The target was a GIY-YIG domain-containing protein from bacteria, and the sequence used may be only one domain of it.

Target sequence: MDAKRSVYVLQSAVDATRYYTGLTSNVAARRAAHNAGQCTHTASGRPWKVIVILKFLDEDRALRFERYLKSGSGCAFAKRHFR

Starting binder, the first baseline: SNEFELAFSILSLIKSKDETIEKLLELIEKNGYIAKVKPYKKKGNYDPEFNIDDEDIENGFILYIKQEDEDEDEGIEILMTRVIKLSPEALLNQ

A model of the two together, with the target as the first chain:
């Protein structure tokens, strides 16, 4: 069974005005990677806490979301919201 | 706008300190969707539905967003920890 990707939002524990939004199939693993300093964009804001997880419940919608992110409109959207 | 843009508008509102579930529900309904809210409590050390462990969300709320003719296993599910002010009226209207 393929693991569906989820959008997740992190909030910095040291600066509550800092948020990071990303895409992953495993939120716990991705949060741990951020807190281990494996991602440049989030290293300075450690530790990070997960505050939101968004899932698309059906496979077709999840696939359309991935295709959207690859489109011109979706790519611009992702750059604005993911980082 | 499309459903993906709605989802990210909701995420932006969740980041706000002053948002309530009522404001989120109003945004969702204004865009022609149906929303339902229920409480969430993680059972055990790992929740495979969300792929979260003990260092992640333990308690919170799940917001379900769907179109009128969709089933509960269709649409968008948003698990939220504690950032949003919730009113008793929103919880009772499930």
């Amino acid at each position: 069974m393929d693991a569906k990707r989820s959008v997740y939002v992190l909030q910095s524990a040291v600066d509550a005005t800092r948020y990071y939004t990303g895409l992953t199939s495993n939120v716990a693993a991705r949060r741990a990677a951020h807190n281990a300093g494996q991602c440049t964009h989030t290293a300075s804001g450690r530790p990070w806490k997960v505050i939101v997880i968004l899932k698309f419940l059906d496979e077709d919608r999840a696939l359309r979301f991935e295709r959207y992110l690859k489109s011109g409109s979706g790519c611009a959207f992702a750059k604005r919201h993911f980082r | 706008s499309n459903e993906f843009e709605l989802a990210f508008s909701i995420l932006s509102l969740i980041k706000s300190k002053d948002e309530t579930i009522e404001k989120l529900l109003e945004l969702i309904e204004k865009n022609g969707y149906i929303a339902k809210v229920k409480p969430y409590k993680k059972k055990g050390n790992y929740d495979p539905e969300f792929n979260i462990d003990d260092e992640d969300i333990e308690n919170g709320f799940i917001l379900y967003i769907k179109q009128e003719d969709e089933d509960e296993d269709e649409g968008i599910e948003i698990l939220m920890t504690r950032v949003i002010k919730l009113s008793p009226e929103a919880l009772l209207n499930q």

The structures and outcomes alike were computed by a structural model, not measured, so the effects described here are likely but unverified.

**Trial 1: Met80Gln**

The substitution replaced Met80, in the binder's third strand, with glutamine. In the baseline this methionine had only a marginal contact with target Ile51, although its neighbours in the strand lay along the target's own strand. The change was predicted to be strongly damaging, and the baseline stayed as it was. Gln80 made no lasting contact with the target. Elsewhere, binder Glu3 no longer lay against target Arg61, Phe4 came away from Tyr68 and Leu11 from Leu54, while Phe8 gained contact with Leu54 and a hydrogen bond from its backbone to His81. So slight a contact at position 80 does not explain so large a loss; perhaps the polar side chain disturbed the binder itself.

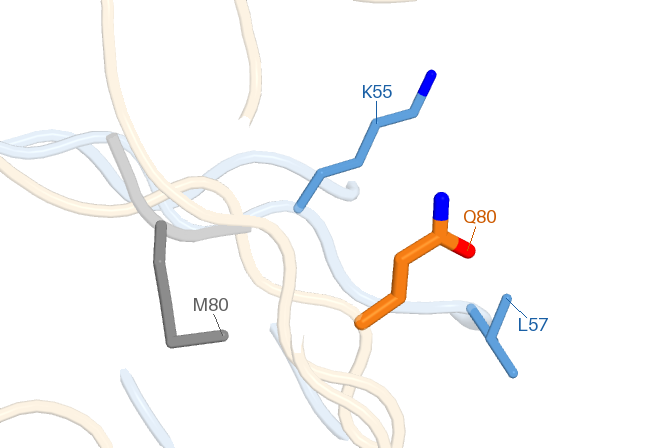
Close-up of Met80Gln, with the old side chain in gray, the new one in orange and target residues Lys55 and Leu57 in blue. Throughout, dashed lines are the polar contacts of just the one model drawn; some don't hold up in repeat predictions, and the text doesn't count them.

**Trial 2: Phe4Tyr, Asp73Ile and Glu77Tyr**

Three binder positions changed together. Phe4, on the first helix, lay among target Phe56, Arg64, Phe65 and Tyr68. Asp73, in a loop, only grazed Leu57 and Asp58. Glu77, in the third strand, paired backbone to backbone with Lys55, lay against Lys55 and Leu57, and formed a salt bridge with that lysine. The combination ranked far worse, and none of it was kept. The model could not place the altered binder with confidence, so its new contacts cannot be read. One likely contributor was the loss of negative charge opposite Lys55, but the trial does not separate the three substitutions.

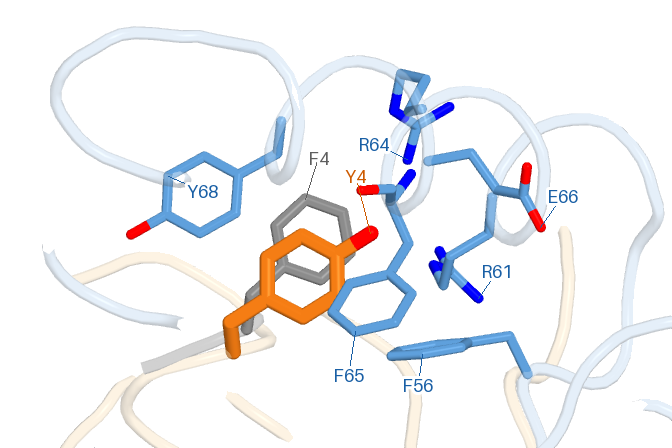
Close-up of Phe4Tyr among target residues Phe56, Arg61, Arg64, Phe65, Glu66 and Tyr68.

**Trial 3: Ile78Tyr**

Ile78, in the middle of the binder's third strand, rested against target Leu54, one hydrophobic side chain on another. Here it became tyrosine, and nothing else was altered. Predicted affinity fell sharply, and the baseline was retained. The model gave no trustworthy placement for the variant, which leaves the fate of the Leu54 contact unknown. Tyrosine is much larger than isoleucine and carries a polar hydroxyl, so a likely reason is that the space beside Leu54 could not take it.

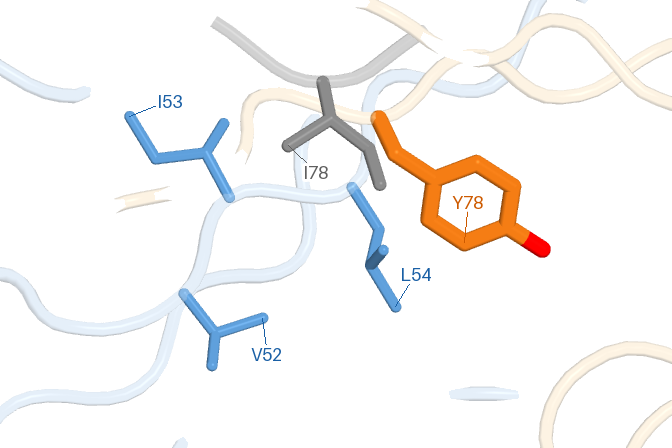
Close-up of Ile78Tyr near target residues Val52, Ile53 and Leu54.

**Trial 4: Ser12Pro**

Ser12 sat on the binder's first helix, between residues that faced the target, but had no lasting contact of its own. The substitution put proline there. It was predicted to be severely harmful, and the serine stayed. Once more the model could not settle on a reliable placement. With no target contact to lose, the cause probably lay within the binder: proline has no backbone N–H to give to a helix, and its ring restricts the chain. A break here could disturb the neighbouring residues that do meet the target.

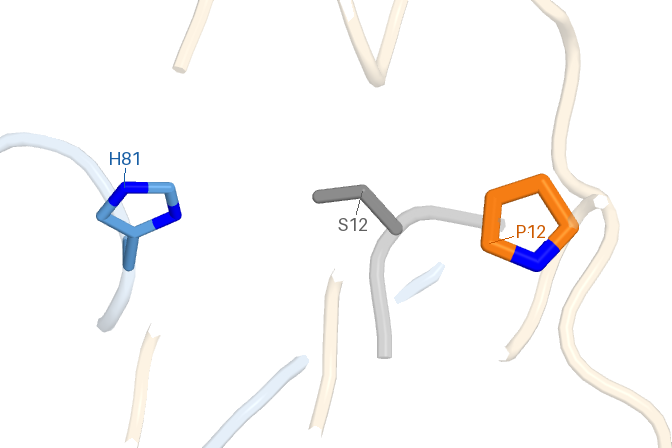
Close-up of Ser12Pro, with target residue His81 nearby.

**Trial 5: Phe4Gln, Asn51Ser and Glu55Gln**

This trial returned to Phe4 and its contacts with target Phe56, Arg64, Phe65 and Tyr68, and also changed two loop residues. Asn51 reached the backbone of Ser25 with its side chain, touched Asn26 and paired through its backbone with Ala28; Glu55 held Arg31 in a salt bridge. The set ranked worse than the baseline and was not carried forward. Gln4 kept only a faint contact with Tyr68, and Ser51 a faint one with Ala28. Gln55 settled against Lys49 and Val50, its side chain hydrogen-bonded to the backbone of Val50. The whole binder shifted: Phe8 lost Phe65, His81 and Phe82, while Asp47 gained a salt bridge with Lys55 and Ile52 met Val50. Glutamine is polar and lacks an aromatic ring, which probably suited the Phe4 site poorly, though the three changes cannot be told apart.

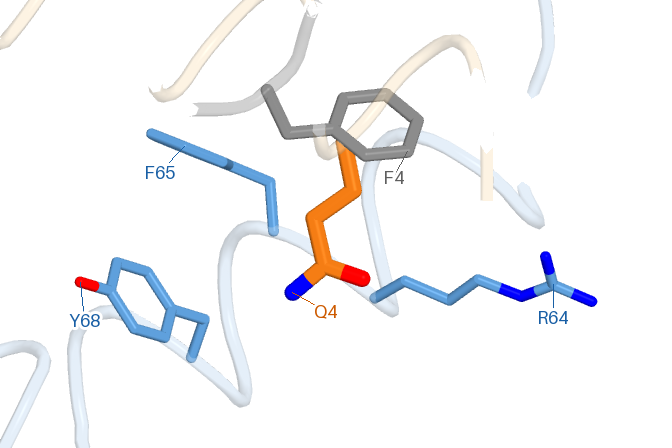
Close-up of Phe4Gln near target residues Arg64, Phe65 and Tyr68.

**Trial 6: Glu5Leu**

Glu5, near the start of the binder's first helix, lay against target Phe77. Leucine took its place. The model predicted a large loss, and the glutamate remained in the baseline. Leu5 found no stable partner on the target. Nearby, Glu3 lost its salt bridge with Arg64 and its packing against Arg61, and Phe4 lost Tyr68; in partial exchange, the backbone of Glu74 formed a hydrogen bond to Arg61. Leucine is hydrophobic, so it might have been expected to suit Phe77, and the contacts do not fully explain the size of the fall.

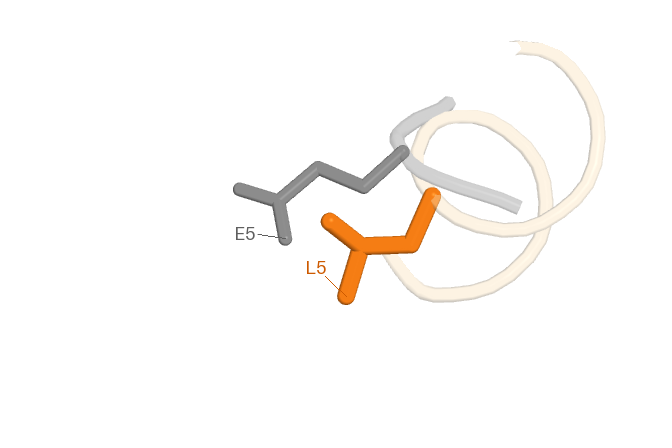
Close-up of Glu5Leu, where no target residue lies close enough to be drawn.

**Trial 7: Phe50Glu, Glu70Gln and Thr81Val**

Two loop residues and one strand residue changed. Phe50 lay against target Ile53 and Lys55, and Glu70 formed a salt bridge with Arg61. Thr81 paired with Ile51 backbone to backbone, while its side chain also touched Ile51 and hydrogen-bonded to its backbone. Together the substitutions were predicted to be very damaging, and all three were dropped. No dependable arrangement of the complex emerged, so the new contacts are unknown. Glutamine has no charge with which to answer Arg61, which may have contributed, but the share of each change remains open.

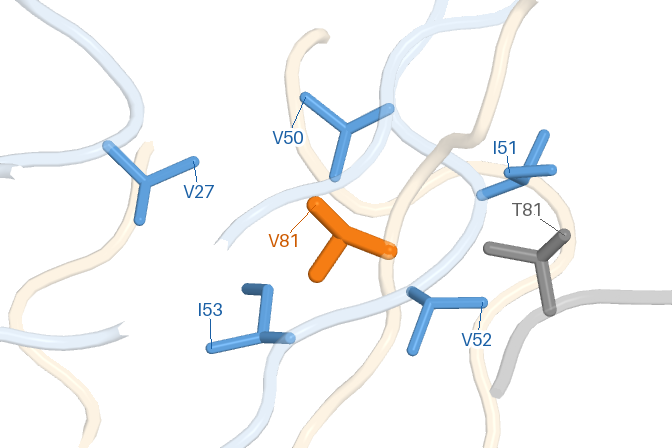
Close-up of Thr81Val near target residues Val27, Val50, Ile51, Val52 and Ile53.

**Trial 8: Phe4Arg, Ser12Gln and Glu77Asp**

Phe4, surrounded by target Phe56, Arg64, Phe65 and Tyr68, became arginine. Ser12, which had no lasting contact, became glutamine, and Glu77, with its backbone pairing and salt bridge to Lys55, became the shorter aspartate. Predicted affinity fell, and the baseline did not change. Arg4 kept only Tyr68, Gln12 met nothing, and Asp77 kept the backbone pairing but lost the salt bridge and its contact with Leu57. The binder also shifted, taking Phe8 away from Phe65, Phe77 and His81, though the backbone of Glu74 gained a hydrogen bond to Arg61. A positive charge at position 4 probably sat badly beside target Arg64, but the trial does not isolate that effect.

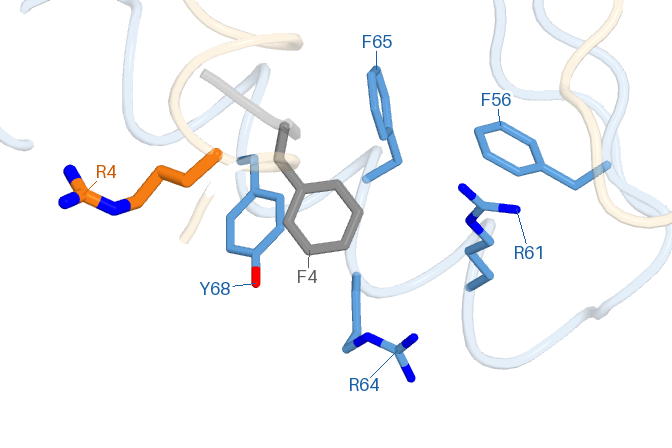
Close-up of Phe4Arg near target residues Phe56, Arg61, Arg64, Phe65 and Tyr68.

**Trial 9: Gly75Asp**

Gly75, in the loop leading into the binder's third strand, made its contacts through its backbone alone: a pairing with target Leu57 and a hydrogen bond to Arg61. The substitution gave it the charged side chain of aspartate. The variant ranked far worse, and glycine was retained. Both backbone bonds disappeared, leaving a slight contact with Leu57. Glu3 lost its salt bridge with Arg64, and Phe8 moved from His81 towards Tyr68 and Leu69. A likely reason is that a charged side chain had little to offer hydrophobic Leu57 in return for the lost bonds.

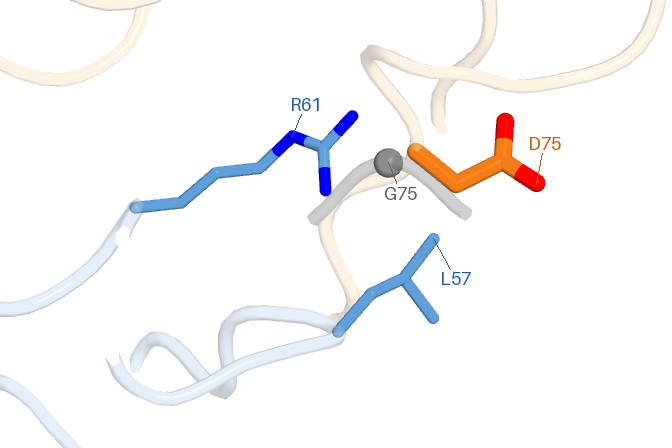
Close-up of Gly75Asp near target residues Leu57 and Arg61.

**Trial 10: Glu3Met, Lys15Met and Glu26Lys**

Two of these positions were on the binder's first helix. Glu3 formed salt bridges with target Arg61 and Arg64, and Lys15 lay against Val9 and Tyr19 while hydrogen-bonding to Tyr19 and Thr21. Glu26, on the second helix, was clear of the target. The combination was predicted to be advantageous, and all three substitutions entered the new baseline. Met3 lay against Phe56 and Arg61, Met15 kept Val9 and Tyr19 without the hydrogen bonds, and Lys26 still touched nothing. Phe8 exchanged His81 for Tyr68 and Leu69, and the backbone of Glu74 bonded to Arg61. Hydrophobic methionine probably suited Phe56 and Val9 well enough to repay the lost polar contacts, although no single change can claim the gain.

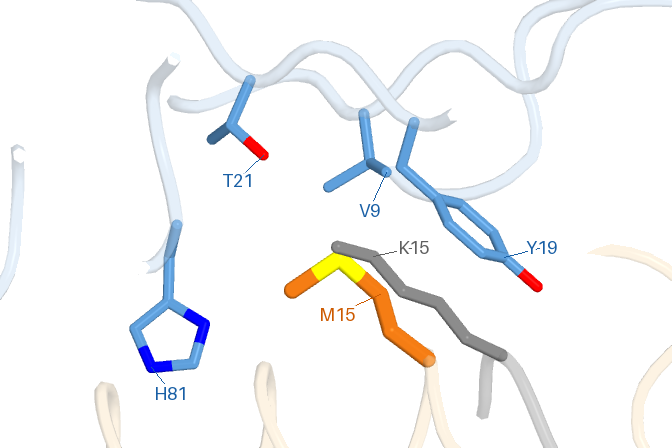
Close-up of Lys15Met near target residues Val9, Tyr19, Thr21 and His81.

**Trial 11: Thr81Asp**

In the new baseline, Thr81 still paired backbone to backbone with target Ile51 and lay against it. Aspartate replaced it, as the only change. The model predicted a further gain, and Thr81Asp joined the three earlier substitutions in the baseline. Asp81 kept both contacts with Ile51 and added a salt bridge with Lys49; the one recorded cost was that Asp56 no longer lay against Arg31. The likely reason is simple: a negative charge was placed within reach of a positive one, and the strand pairing survived.

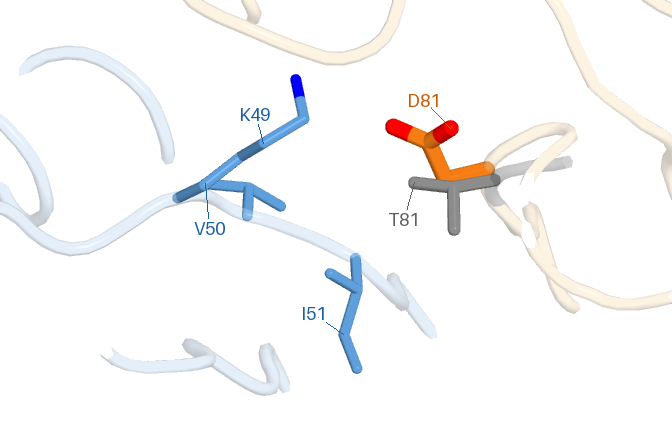
Close-up of Thr81Asp near target residues Lys49, Val50 and Ile51.

**Trial 12: Ser12Gln, Ile14Leu and Gly75Tyr**

Ser12 now grazed target His81, Ile14 lay against Val52 from the first helix, and Gly75 paired through its backbone with Leu57. All three were replaced at once. The set was predicted to be harmless, ranking level with the baseline, which was left unchanged. Gln12 brushed Phe77 and Phe82, Leu14 kept Val52, and Tyr75 lay against Leu57 in place of the backbone pairing. Leu11 gained Phe65, but the salt bridges from Glu70 to Arg61 and from Glu77 to Lys55 were lost, as was the contact between Ile76 and Leu54. The large aromatic ring of Tyr75 may have made up for the missing pairing, but the near-even result belongs to the whole set.

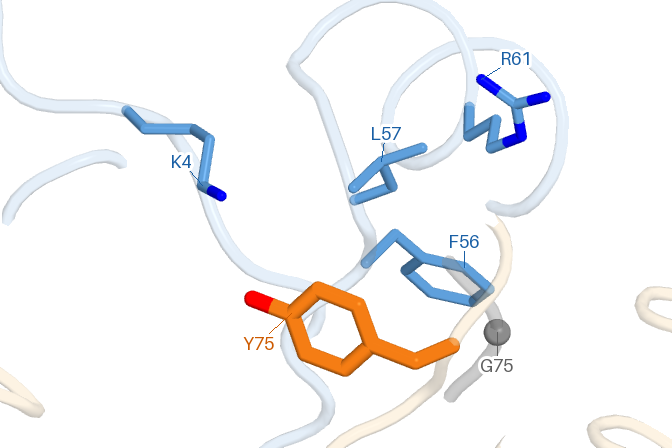
Close-up of Gly75Tyr near target residues Lys4, Phe56, Leu57 and Arg61.

**Trial 13: Leu11Arg**

Leu11, on the face of the first helix that met the target, rested against Leu54. Arginine took its place. Predicted affinity dropped steeply, and leucine was kept. The side chain of Arg11 hydrogen-bonded to the backbone of His81 instead. Phe4 lost Arg64, and Met15 lost both Val9 and Tyr19; new contacts from Glu5 to Phe77, and from Phe8 and Leu86 to His81, did not make up the difference. A long, charged side chain was probably a poor substitute for a hydrophobic one beside Leu54.

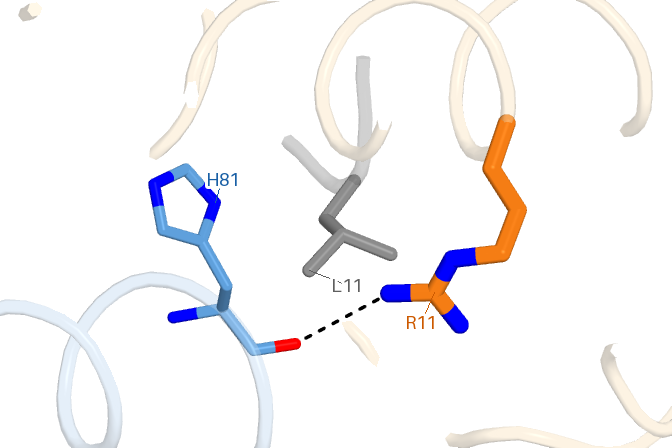
Close-up of Leu11Arg near target residue His81.

**Trial 14: Leu11Ser**

The same leucine, with the same contact to target Leu54, was now exchanged for serine. This variant also ranked worse than the baseline, though not by the wide margin seen with arginine, and it was set aside. Ser11 only skimmed Leu54, and binder Ile76 lost its own contact with that residue. Serine is small and polar, so it probably left the hydrophobic surface around Leu54 poorly covered.

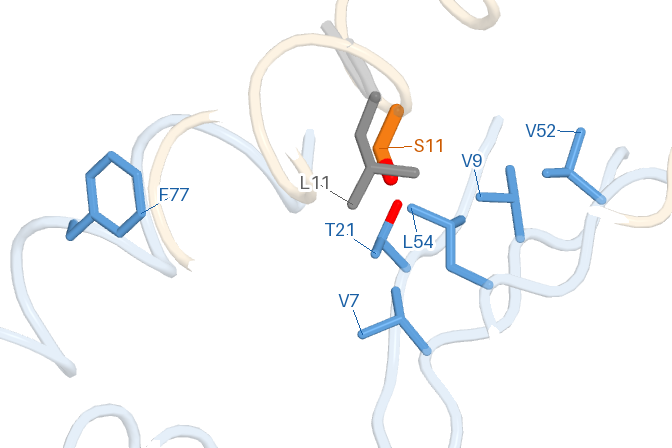
Close-up of Leu11Ser near target residues Val7, Val9, Thr21, Val52, Leu54 and Phe77.

**Trial 15: Asp53Tyr**

Asp53, in the long loop of the binder, lay against target Ala28 and formed a salt bridge with Arg31. The substitution was tyrosine. It was predicted to be harmful, and the aspartate stayed. Tyr53 kept Ala28 but not the salt bridge. Asp56 moved against Arg31 and Val50, while the backbone pairing of Asn51 with Val27 and the salt bridge from Glu77 to Lys55 were both lost. Tyrosine carries no negative charge to answer Arg31, which probably accounts for part of the fall.

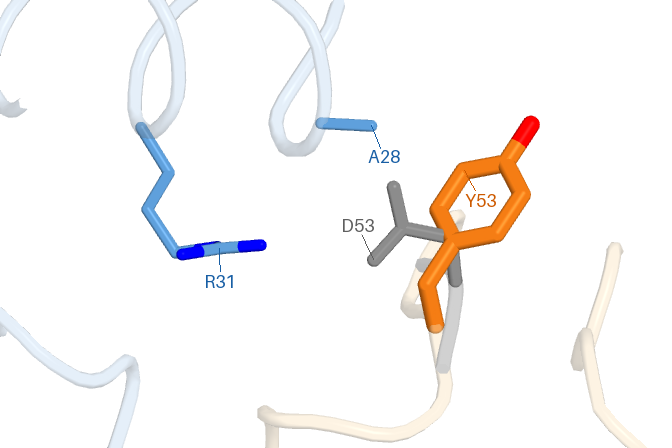
Close-up of Asp53Tyr near target residues Ala28 and Arg31.

**Trial 16: Glu49Asn, Ile52Val and Ile84Met**

Glu49 hydrogen-bonded to target Lys55 through its backbone, Ile52 lay against Val27, and Ile84 had marginal contacts with Ile51 and Val52. All three loop residues were changed. The result was a large predicted loss, and the baseline stood. Asn49 kept its backbone bond, but Val52 gave up Val27 for a faint contact with Ile53, and Met84 met nothing. The binder shifted, so that Phe4 lost Arg64, Leu11 lost Leu54, and Phe8 left Phe65 for Val52 and Leu54. Valine is smaller than isoleucine and may have filled the space near Val27 less well, but the contacts do not show which change mattered most.

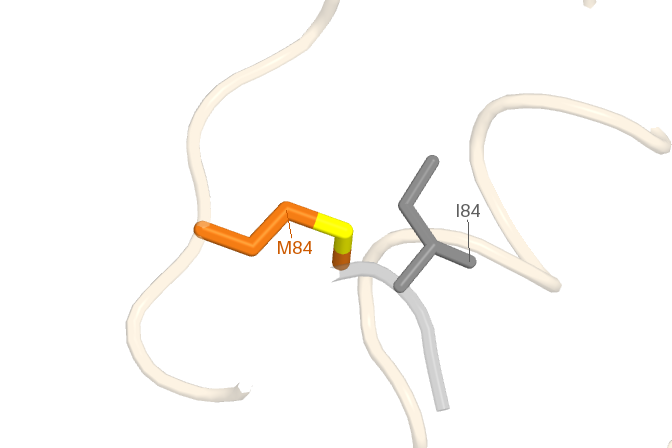
Close-up of Ile84Met, where no target residue lies close enough to be drawn.

**The best design**

The best-ranked design was the one from trial 11, carrying Glu3Met, Lys15Met, Glu26Lys and Thr81Asp. It ranked far better than the starting binder.

Best design: SNMFELAFSILSLIMSKDETIEKLLKLIEKNGYIAKVKPYKKKGNYDPEFNIDDEDIENGFILYIKQEDEDEDEGIEILMDRVIKLSPEALLNQ

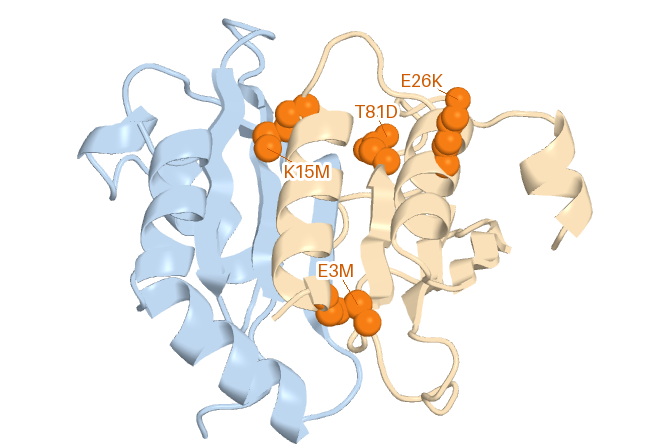
The whole complex of the best design, with the target in pale blue, the binder in pale orange and the side chains that differ from the start as orange spheres.

**What this target wants from a binder**

The predictions favor a first helix with a hydrophobic face. Leu11 belongs against target Leu54: both polar replacements, each tried alone, ranked worse, the charged one by more. Phe4 sits among target aromatics and arginines, and every set that replaced it lost, though always in company. Methionine at positions 3 and 15 came with a gain, shared with Glu26Lys. Proline at position 12 is best avoided.

In the third strand, the predictions favor backbone pairing with the target's edge, Ile78 against Leu54, and an acid at position 81 to meet Lys49. Met80 should also stay, although its contacts do not show why. Glu77 suits Lys55, but it was never tested alone.

In the loops, acidic side chains suit the target's arginines. Asp53 facing Arg31 has the clearest support; Glu55 and Asp56 facing Arg31, and Glu70 facing Arg61, fit the same pattern with less direct evidence. At position 75, glycine is a sound choice and aspartate a poor one, while tyrosine was tolerated within a larger set. Above all, the predictions warn against polar side chains where the target is hydrophobic, and against giving up a negative charge that faces a target arginine.